Side-chain replacements in a minibinder against a Mut7-C RNase domain-containing protein

The binder covers a surface of helices, loops and a short strand, where aromatic and methionine side chains lie among many arginines. This surface belongs to the target, a Mut7-C RNase domain-containing protein from Alphaproteobacteria. Nothing here is measured: all structures and effects on binding are computed.

Target sequence: MQHRADPPCRPPDPDRDGGFLCDAMLGRLARWLRAAGHDTLLAEGTETDRDLLARARAERRILLTRDRRFTQRQGAAGHVLLIEGGKIADQARDLKRRLGLDWLRAPFSRCMMDNARLRPATAAETAGRPDWVGAEGGGTRVLACPACGRSYWAGSHRRRMRQRLEAWNRDMPRSAPPQDQTGDVKG

Starting binder sequence: QEDDFFFFINPKDFKNLTPKQLEIIKKQYEKFIKKLELLDDDDDNFFDKMDEYEKEILELIKKLRQ

The two are predicted to dock like this:
Amino acid sequence: MQHRADPPCRPPDPDRDGGFLCDAMLGRLARWLRAAGHDTLLAEGTETDRDLLARARAERRILLTRDRRFTQRQGAAGHVLLIEGGKIADQARDLKRRLGLDWLRAPFSRCMMDNARLRPATAAETAGRPDWVGAEGGGTRVLACPACGRSYWAGSHRRRMRQRLEAWNRDMPRSAPPQDQTGDVKG
Amino acid sequence: QEDDFFFFINPKDFKNLTPKQLEIIKKQYEKFIKKLELLDDDDDNFFDKMDEYEKEILELIKKLRQ
């Protein structure tokens, strides 16, 4: 049987290529990647391991998984990244360290449920919303998901989400992290 | 001023509600936002809580329409 040759390839680069494909177990991480503006697909849990890897390769996505068996499959090299940390913050910092991931690539530019790019809300969508939607902060910039219709607008809680993304975008922790700090991340 | 967006409401879910009904929903939404602001910075359940709160808002709308 002739060896199946993969072309010599650089690892996928999420800033130039198709982004990520998350294993079904990584739903929380997938939504944070979308919040940062990365094109991120989430497996539905019905796909075989073979089909997931084939899809990641075909679309030049980095397959994120907790299943170590993916790293052993033919064609995995350069396309599979094993996620070992349990906490989102540890996973996010690991992705920054291993990929140089930009957690502020395009914050809040994608639907966290569907991965679709958000767009300005239409006049019809604006007319259908409650008058308190988008009023906080003195602006009314409302974005909408073209796939599911959800509206996204400025709110006080989003500042904390952005603060998390900023923290994850700093450099890796020092060798002896402080006991009561989130880490020694540099930006 | 920070312009980062995060919240989700489908306008279709608010169709045909009165201003009084919308005010009831607004108050419940504000309670959920306060709860989200109280989560620890490393709380991994942020999106799980948002999903739960969206479900509760949709149930409230269903009740208000009855």

The 66-residue binder has a long opening loop, then two helices joined by an acidic loop. Each mutant is compared with the parent sequence, the best design up to that point.

Does the F5M, E54S mutant retain less affinity for the target than the parent sequence?

Prediction: Yes, it retains less. In the opening loop, binder Phe5 lies against target Phe108, Leu143 and Tyr152 through Ala154, whereas methionine only grazes target Arg150. In the second helix, Ser54 gives up glutamate's salt bridge to that arginine. Lost aromatic packing is a plausible cause, though neither replacement is tested alone.

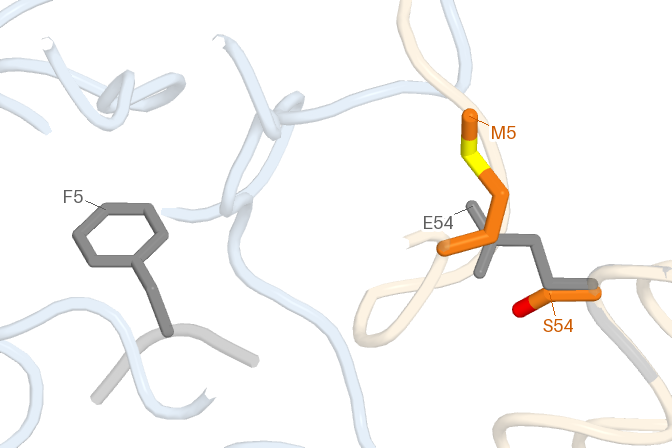
F5M and E54S, with the old binder laid onto the new pose, old side chains gray and new ones orange; no target residue (otherwise blue) is near enough to draw. Only one of the repeated predictions is pictured each time, with dashes for its possible hydrogen bonds; the text counts only contacts that most of the models share.

What do F6Y and D48W do to the binder's affinity?

Prediction: They lower it. Binder Tyr6 keeps the backbone hydrogen bond to target Trp153 but shifts from target His157 and Arg158 to Tyr152. In the second helix, Trp48 finds no lasting partner, and target Arg28 loses its bonds to binder Asp48 and Asn45, which may contribute to the decline.

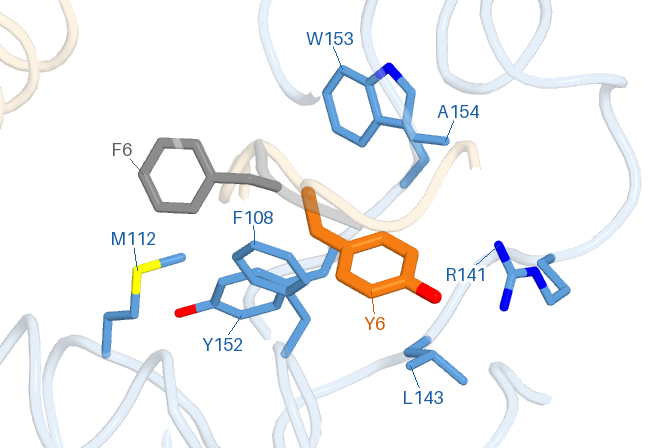
F6Y among target residues including Phe108, Tyr152 and Trp153.

In which direction do E2L, E37L, L39H and E54R push binding?

Prediction: Nowhere; it stays about level. The first-helix replacements remove hydrogen bonds to target Ser156 and Arg160, Leu2 is unengaged, and Arg54 puts positive charge beside target Arg150. New contacts from binder Asp43 to target Trp32, Ile88 and Arg164 may compensate. The Glu54 salt bridge appears dispensable here.

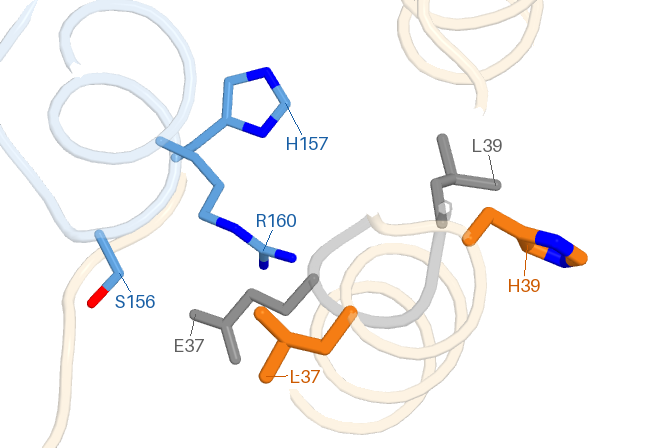
E37L and L39H near target Ser156, His157 and Arg160.

Does the I33K, F46H mutant retain less affinity than the parent sequence?

Prediction: No, it retains about the same. In the first helix, position 33 trades contact with target His157 for a salt bridge to target Glu136. In the second, His46 loses phenylalanine's contact with target Met161 but stays against target Trp32 and hydrogen-bonds to His157. Polar gains may balance the lost packing.

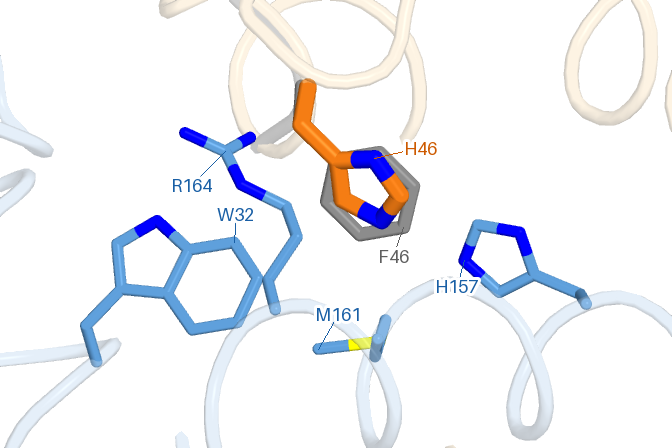
F46H with target Trp32, His157, Met161 and Arg164.

What do F14H, I33V, D42S and E54Q do to affinity?

Prediction: They reduce it. Binder His14 still meets target Pro130, but with a more polar ring, and the shorter Val33 hardly reaches target His157. Ser42 loses a faint contact with target Lys87, while neutral Gln54 cannot form the salt bridge to target Arg150. Several modest losses may add up.

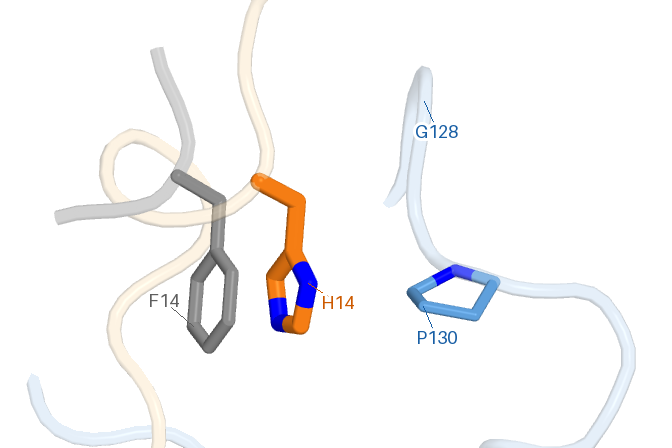
F14H beside target Gly128 and Pro130.

In which direction do Q1H, E2P, N10Y and F46V push binding?

Prediction: It stays essentially put. The new terminal residues make no lasting contact. Binder Tyr10 exchanges a hydrogen bond to the target Cys148 backbone for contact with target Arg150. Val46 leaves target Met161 and only brushes Trp32, suggesting that position 46 can do without a ring.

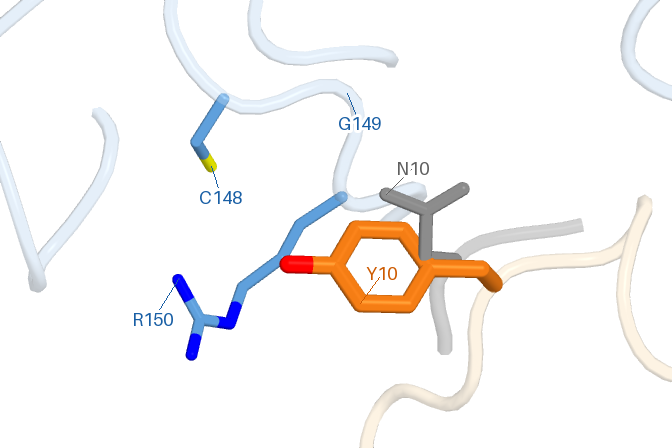
N10Y beside target Cys148, Gly149 and Arg150.

Does the Y29S, F47A mutant retain less affinity than the parent sequence?

Prediction: Yes, far less. In the first helix, binder Tyr29 rests against target Trp132 and Trp153, while serine scarcely reaches the former. In the second, Phe47 nestles among target Arg31, Trp32, Met112 and Met161; alanine keeps Trp32 and adds Ile88 but loses the rest. Removing both rings probably strips away much hydrophobic contact, though their shares cannot be separated.

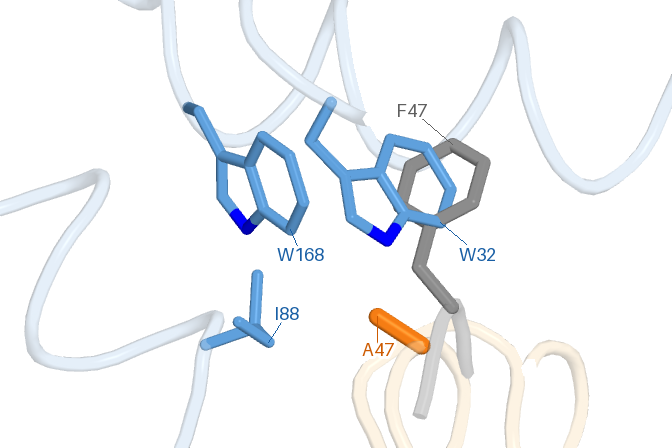
F47A with target Trp32, Ile88 and Trp168, the old binder laid onto the new pose.

What do Q1E, F14E, I25V and F47I do to affinity?

Prediction: They lower it sharply. Binder Ile47 keeps target Arg31 and Trp32 but misses Met112 and Met161, so hydrophobicity without phenylalanine's reach may be insufficient. Glu14 could also contribute by setting a charge against nonpolar target Pro130. Val25 loses a light touch on target Trp132, and position 1 stays free.

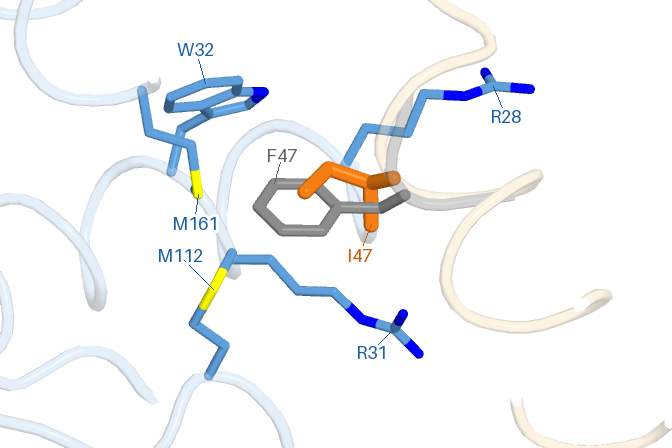
F47I with target Arg28, Arg31, Trp32, Met112 and Met161.

In which direction do F7M and E37D push binding?

Prediction: Neither way to any real extent. Flexible, nonpolar Met7 preserves the binder's contact with target Trp153 and adds Tyr152. Asp37 leaves target Ser156 and His157 but makes a backbone hydrogen bond to target Arg160, apparently an even trade.

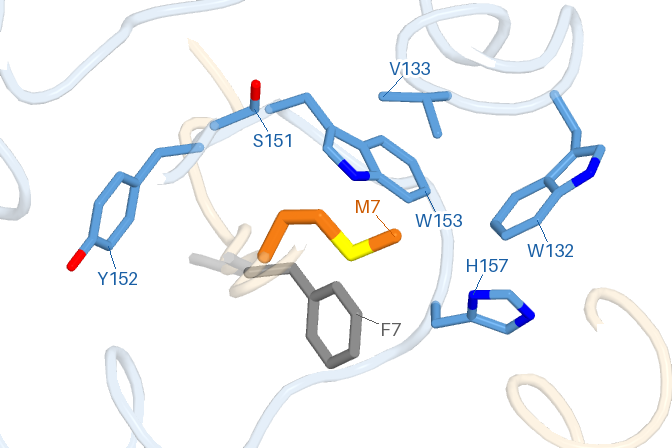
F7M near target residues including Trp132, Tyr152 and Trp153.

Does the F5A, F7I, D41G, F47Q mutant retain less affinity than the parent sequence?

Prediction: Yes, much less. Binder Ala5 and Ile7 only skim the region around target Trp153, where phenylalanines sit snugly in the parent sequence. Gly41 loses a salt bridge to target Arg160, and polar Gln47 loses target Met112 and Met161. Reduced packing at both 5 and 47 is a likely contributor.

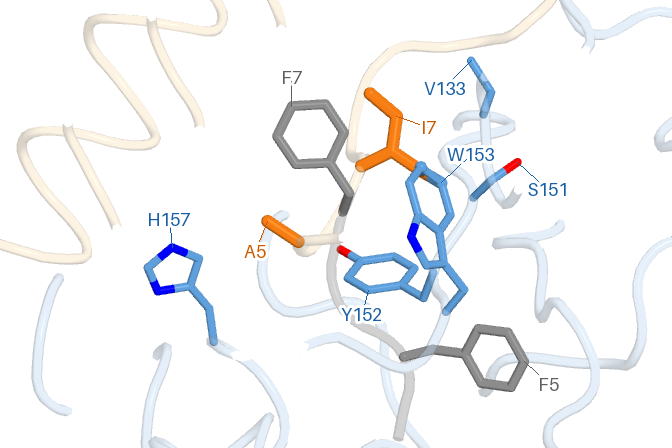
F5A and F7I near target Tyr152, Trp153 and His157, the old binder laid onto the new pose.

What do F8P and D43A do to affinity?

Prediction: They raise it. In the acidic loop, binder Asp43 only grazes target Arg164, whereas alanine settles against target Trp32, Ile88 and Trp168 and makes a backbone hydrogen bond to Trp32. A methyl group plausibly suits this nonpolar patch better than a carboxylate, although proline's stiffening of the opening loop may also matter. Lacking an amide hydrogen, Pro8 loses the backbone bond to target Ser151, and binder Asp41 also releases target Arg160 and Arg164. This mutant replaces the starting design as the parent sequence.

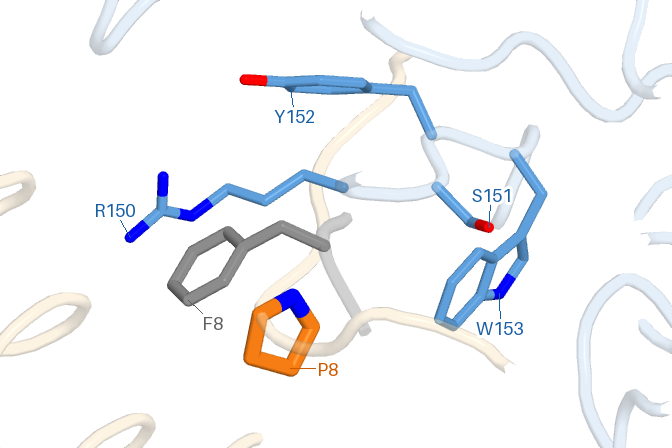
F8P alongside target Arg150, Ser151, Tyr152 and Trp153.

In which direction do E2G and I33K push binding?

Prediction: Nowhere meaningful. Binder Gly2 loses only a glancing contact with target Arg162. Lys33 again swaps packing against target His157 for a salt bridge to Glu136, suggesting that either arrangement serves.

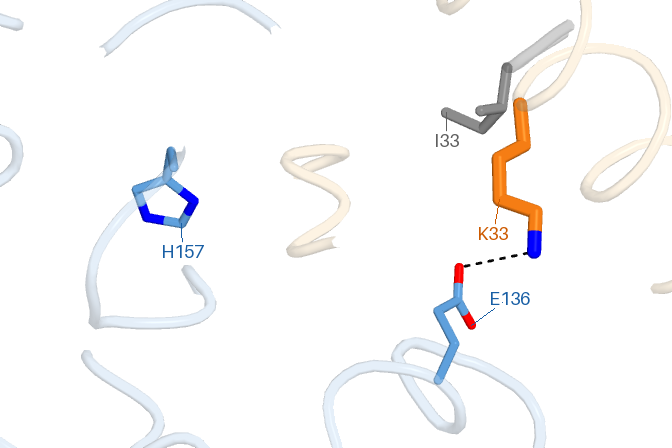
I33K with target Glu136 and His157.

Does the F6M, P11L, E37D, D40G mutant retain less affinity than the parent sequence?

Prediction: No, it holds more. Binder Met6 leaves target His157 to lie along Trp153 through Gly155, pairing backbones with Trp153. Leu11 keeps target Ser151 and trades Gly128 for Thr126 and Val133. Asp37 forms a salt bridge to target Arg160 in place of a backbone bond and contact with His157, and previously unengaged position 40 bonds through its backbone to target Arg164. Added packing and polar bonds may share the credit, and all four replacements enter the parent sequence.

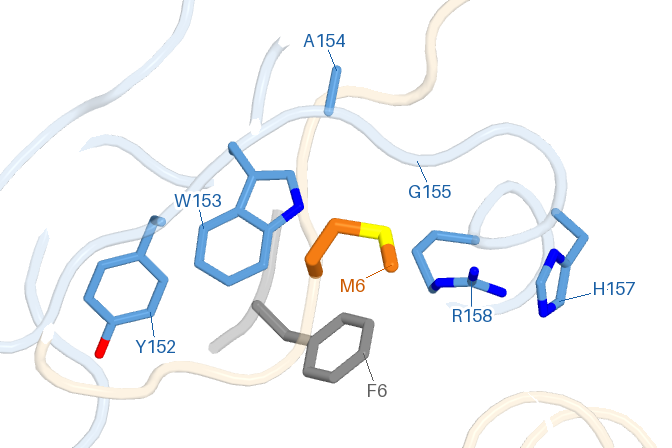
F6M with target residues including Trp153, Ala154, Gly155 and His157.

What do E2R, F5W, D44N and F47M do to affinity?

Prediction: They lower it. Binder Trp5 and Met47 keep most of their neighbors, but both lose target Met161, with Trp5 meeting Trp153 instead. Asn44 stays against target Lys87 and Ile88, trading a hydrogen bond with Arg28 for one with Gly86, and Arg2 remains peripheral. Phenylalanine's shape may fit these hydrophobic sites better.

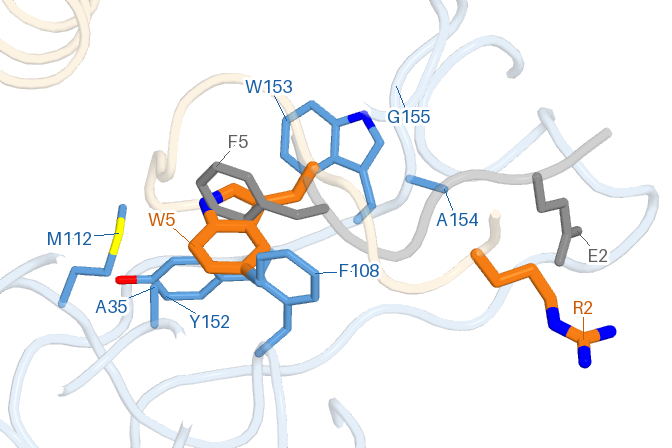
F5W and E2R with target residues including Phe108, Met112, Tyr152 and Trp153.

In which direction do E2K, P8G, N10D and F46Y push binding?

Prediction: It holds roughly steady. Binder Tyr46 preserves the ring's contacts with target Trp32 and Met161. Gly8 replaces packing against target Arg150 and Tyr152 with a backbone bond to Arg150. Asp10 stays beside target Gly149 without its hydrogen bond, and Lys2 merely brushes target Arg159. These small changes seem to cancel.

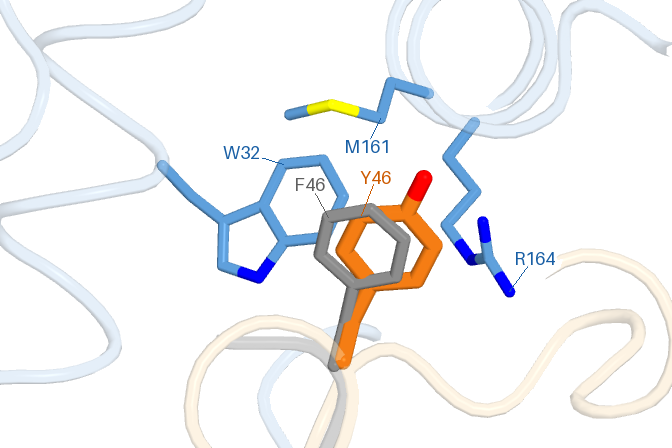
F46Y with target Trp32, Met161 and Arg164.

The best design overall carries F6M, F8P, P11L, E37D, D40G and D43A. It is predicted to bind better than the start, with a confidently modelled interface.

Final binder sequence: QEDDFMFPINLKDFKNLTPKQLEIIKKQYEKFIKKLDLLGDDADNFFDKMDEYEKEILELIKKLRQ

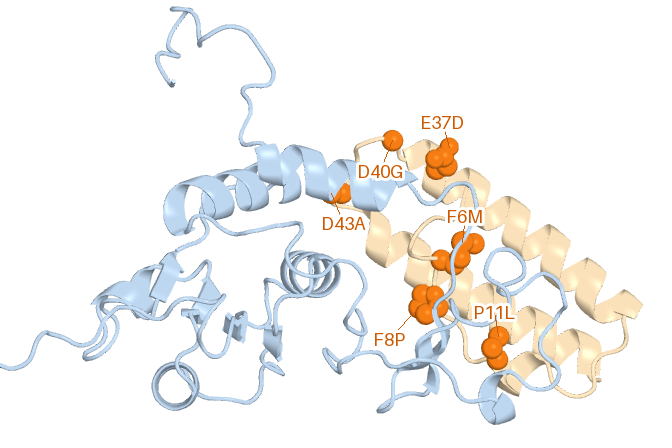
The final complex, with the target pale blue, the binder pale orange and side chains that differ from the start as orange spheres.

The predictions favor phenylalanine at binder position 5, against target Phe108 and Tyr152, and at 47, against target Trp32, Met112 and Met161. They also favor keeping binder Phe14 and Tyr29 near target Pro130 and Trp132. Every mutant altering one of these rings fares worse, so shrinking, reshaping or polarizing them is best avoided, although none is changed in isolation.

Around this core, the favored combinations put small, nonpolar Ala43 by target Trp168, Pro8 and hydrophobic Met6 and Leu11 in the opening loop, Asp37 opposite target Arg160, and Gly40 by target Arg164. Binder Asp48, Asp51 and Glu54 complement target Arg28, Arg31 and Arg150, though Asp51 is untested and the evidence for Glu54 is mixed. Binder positions 2, 10 and 46 accept varied side chains with little predicted change in binding.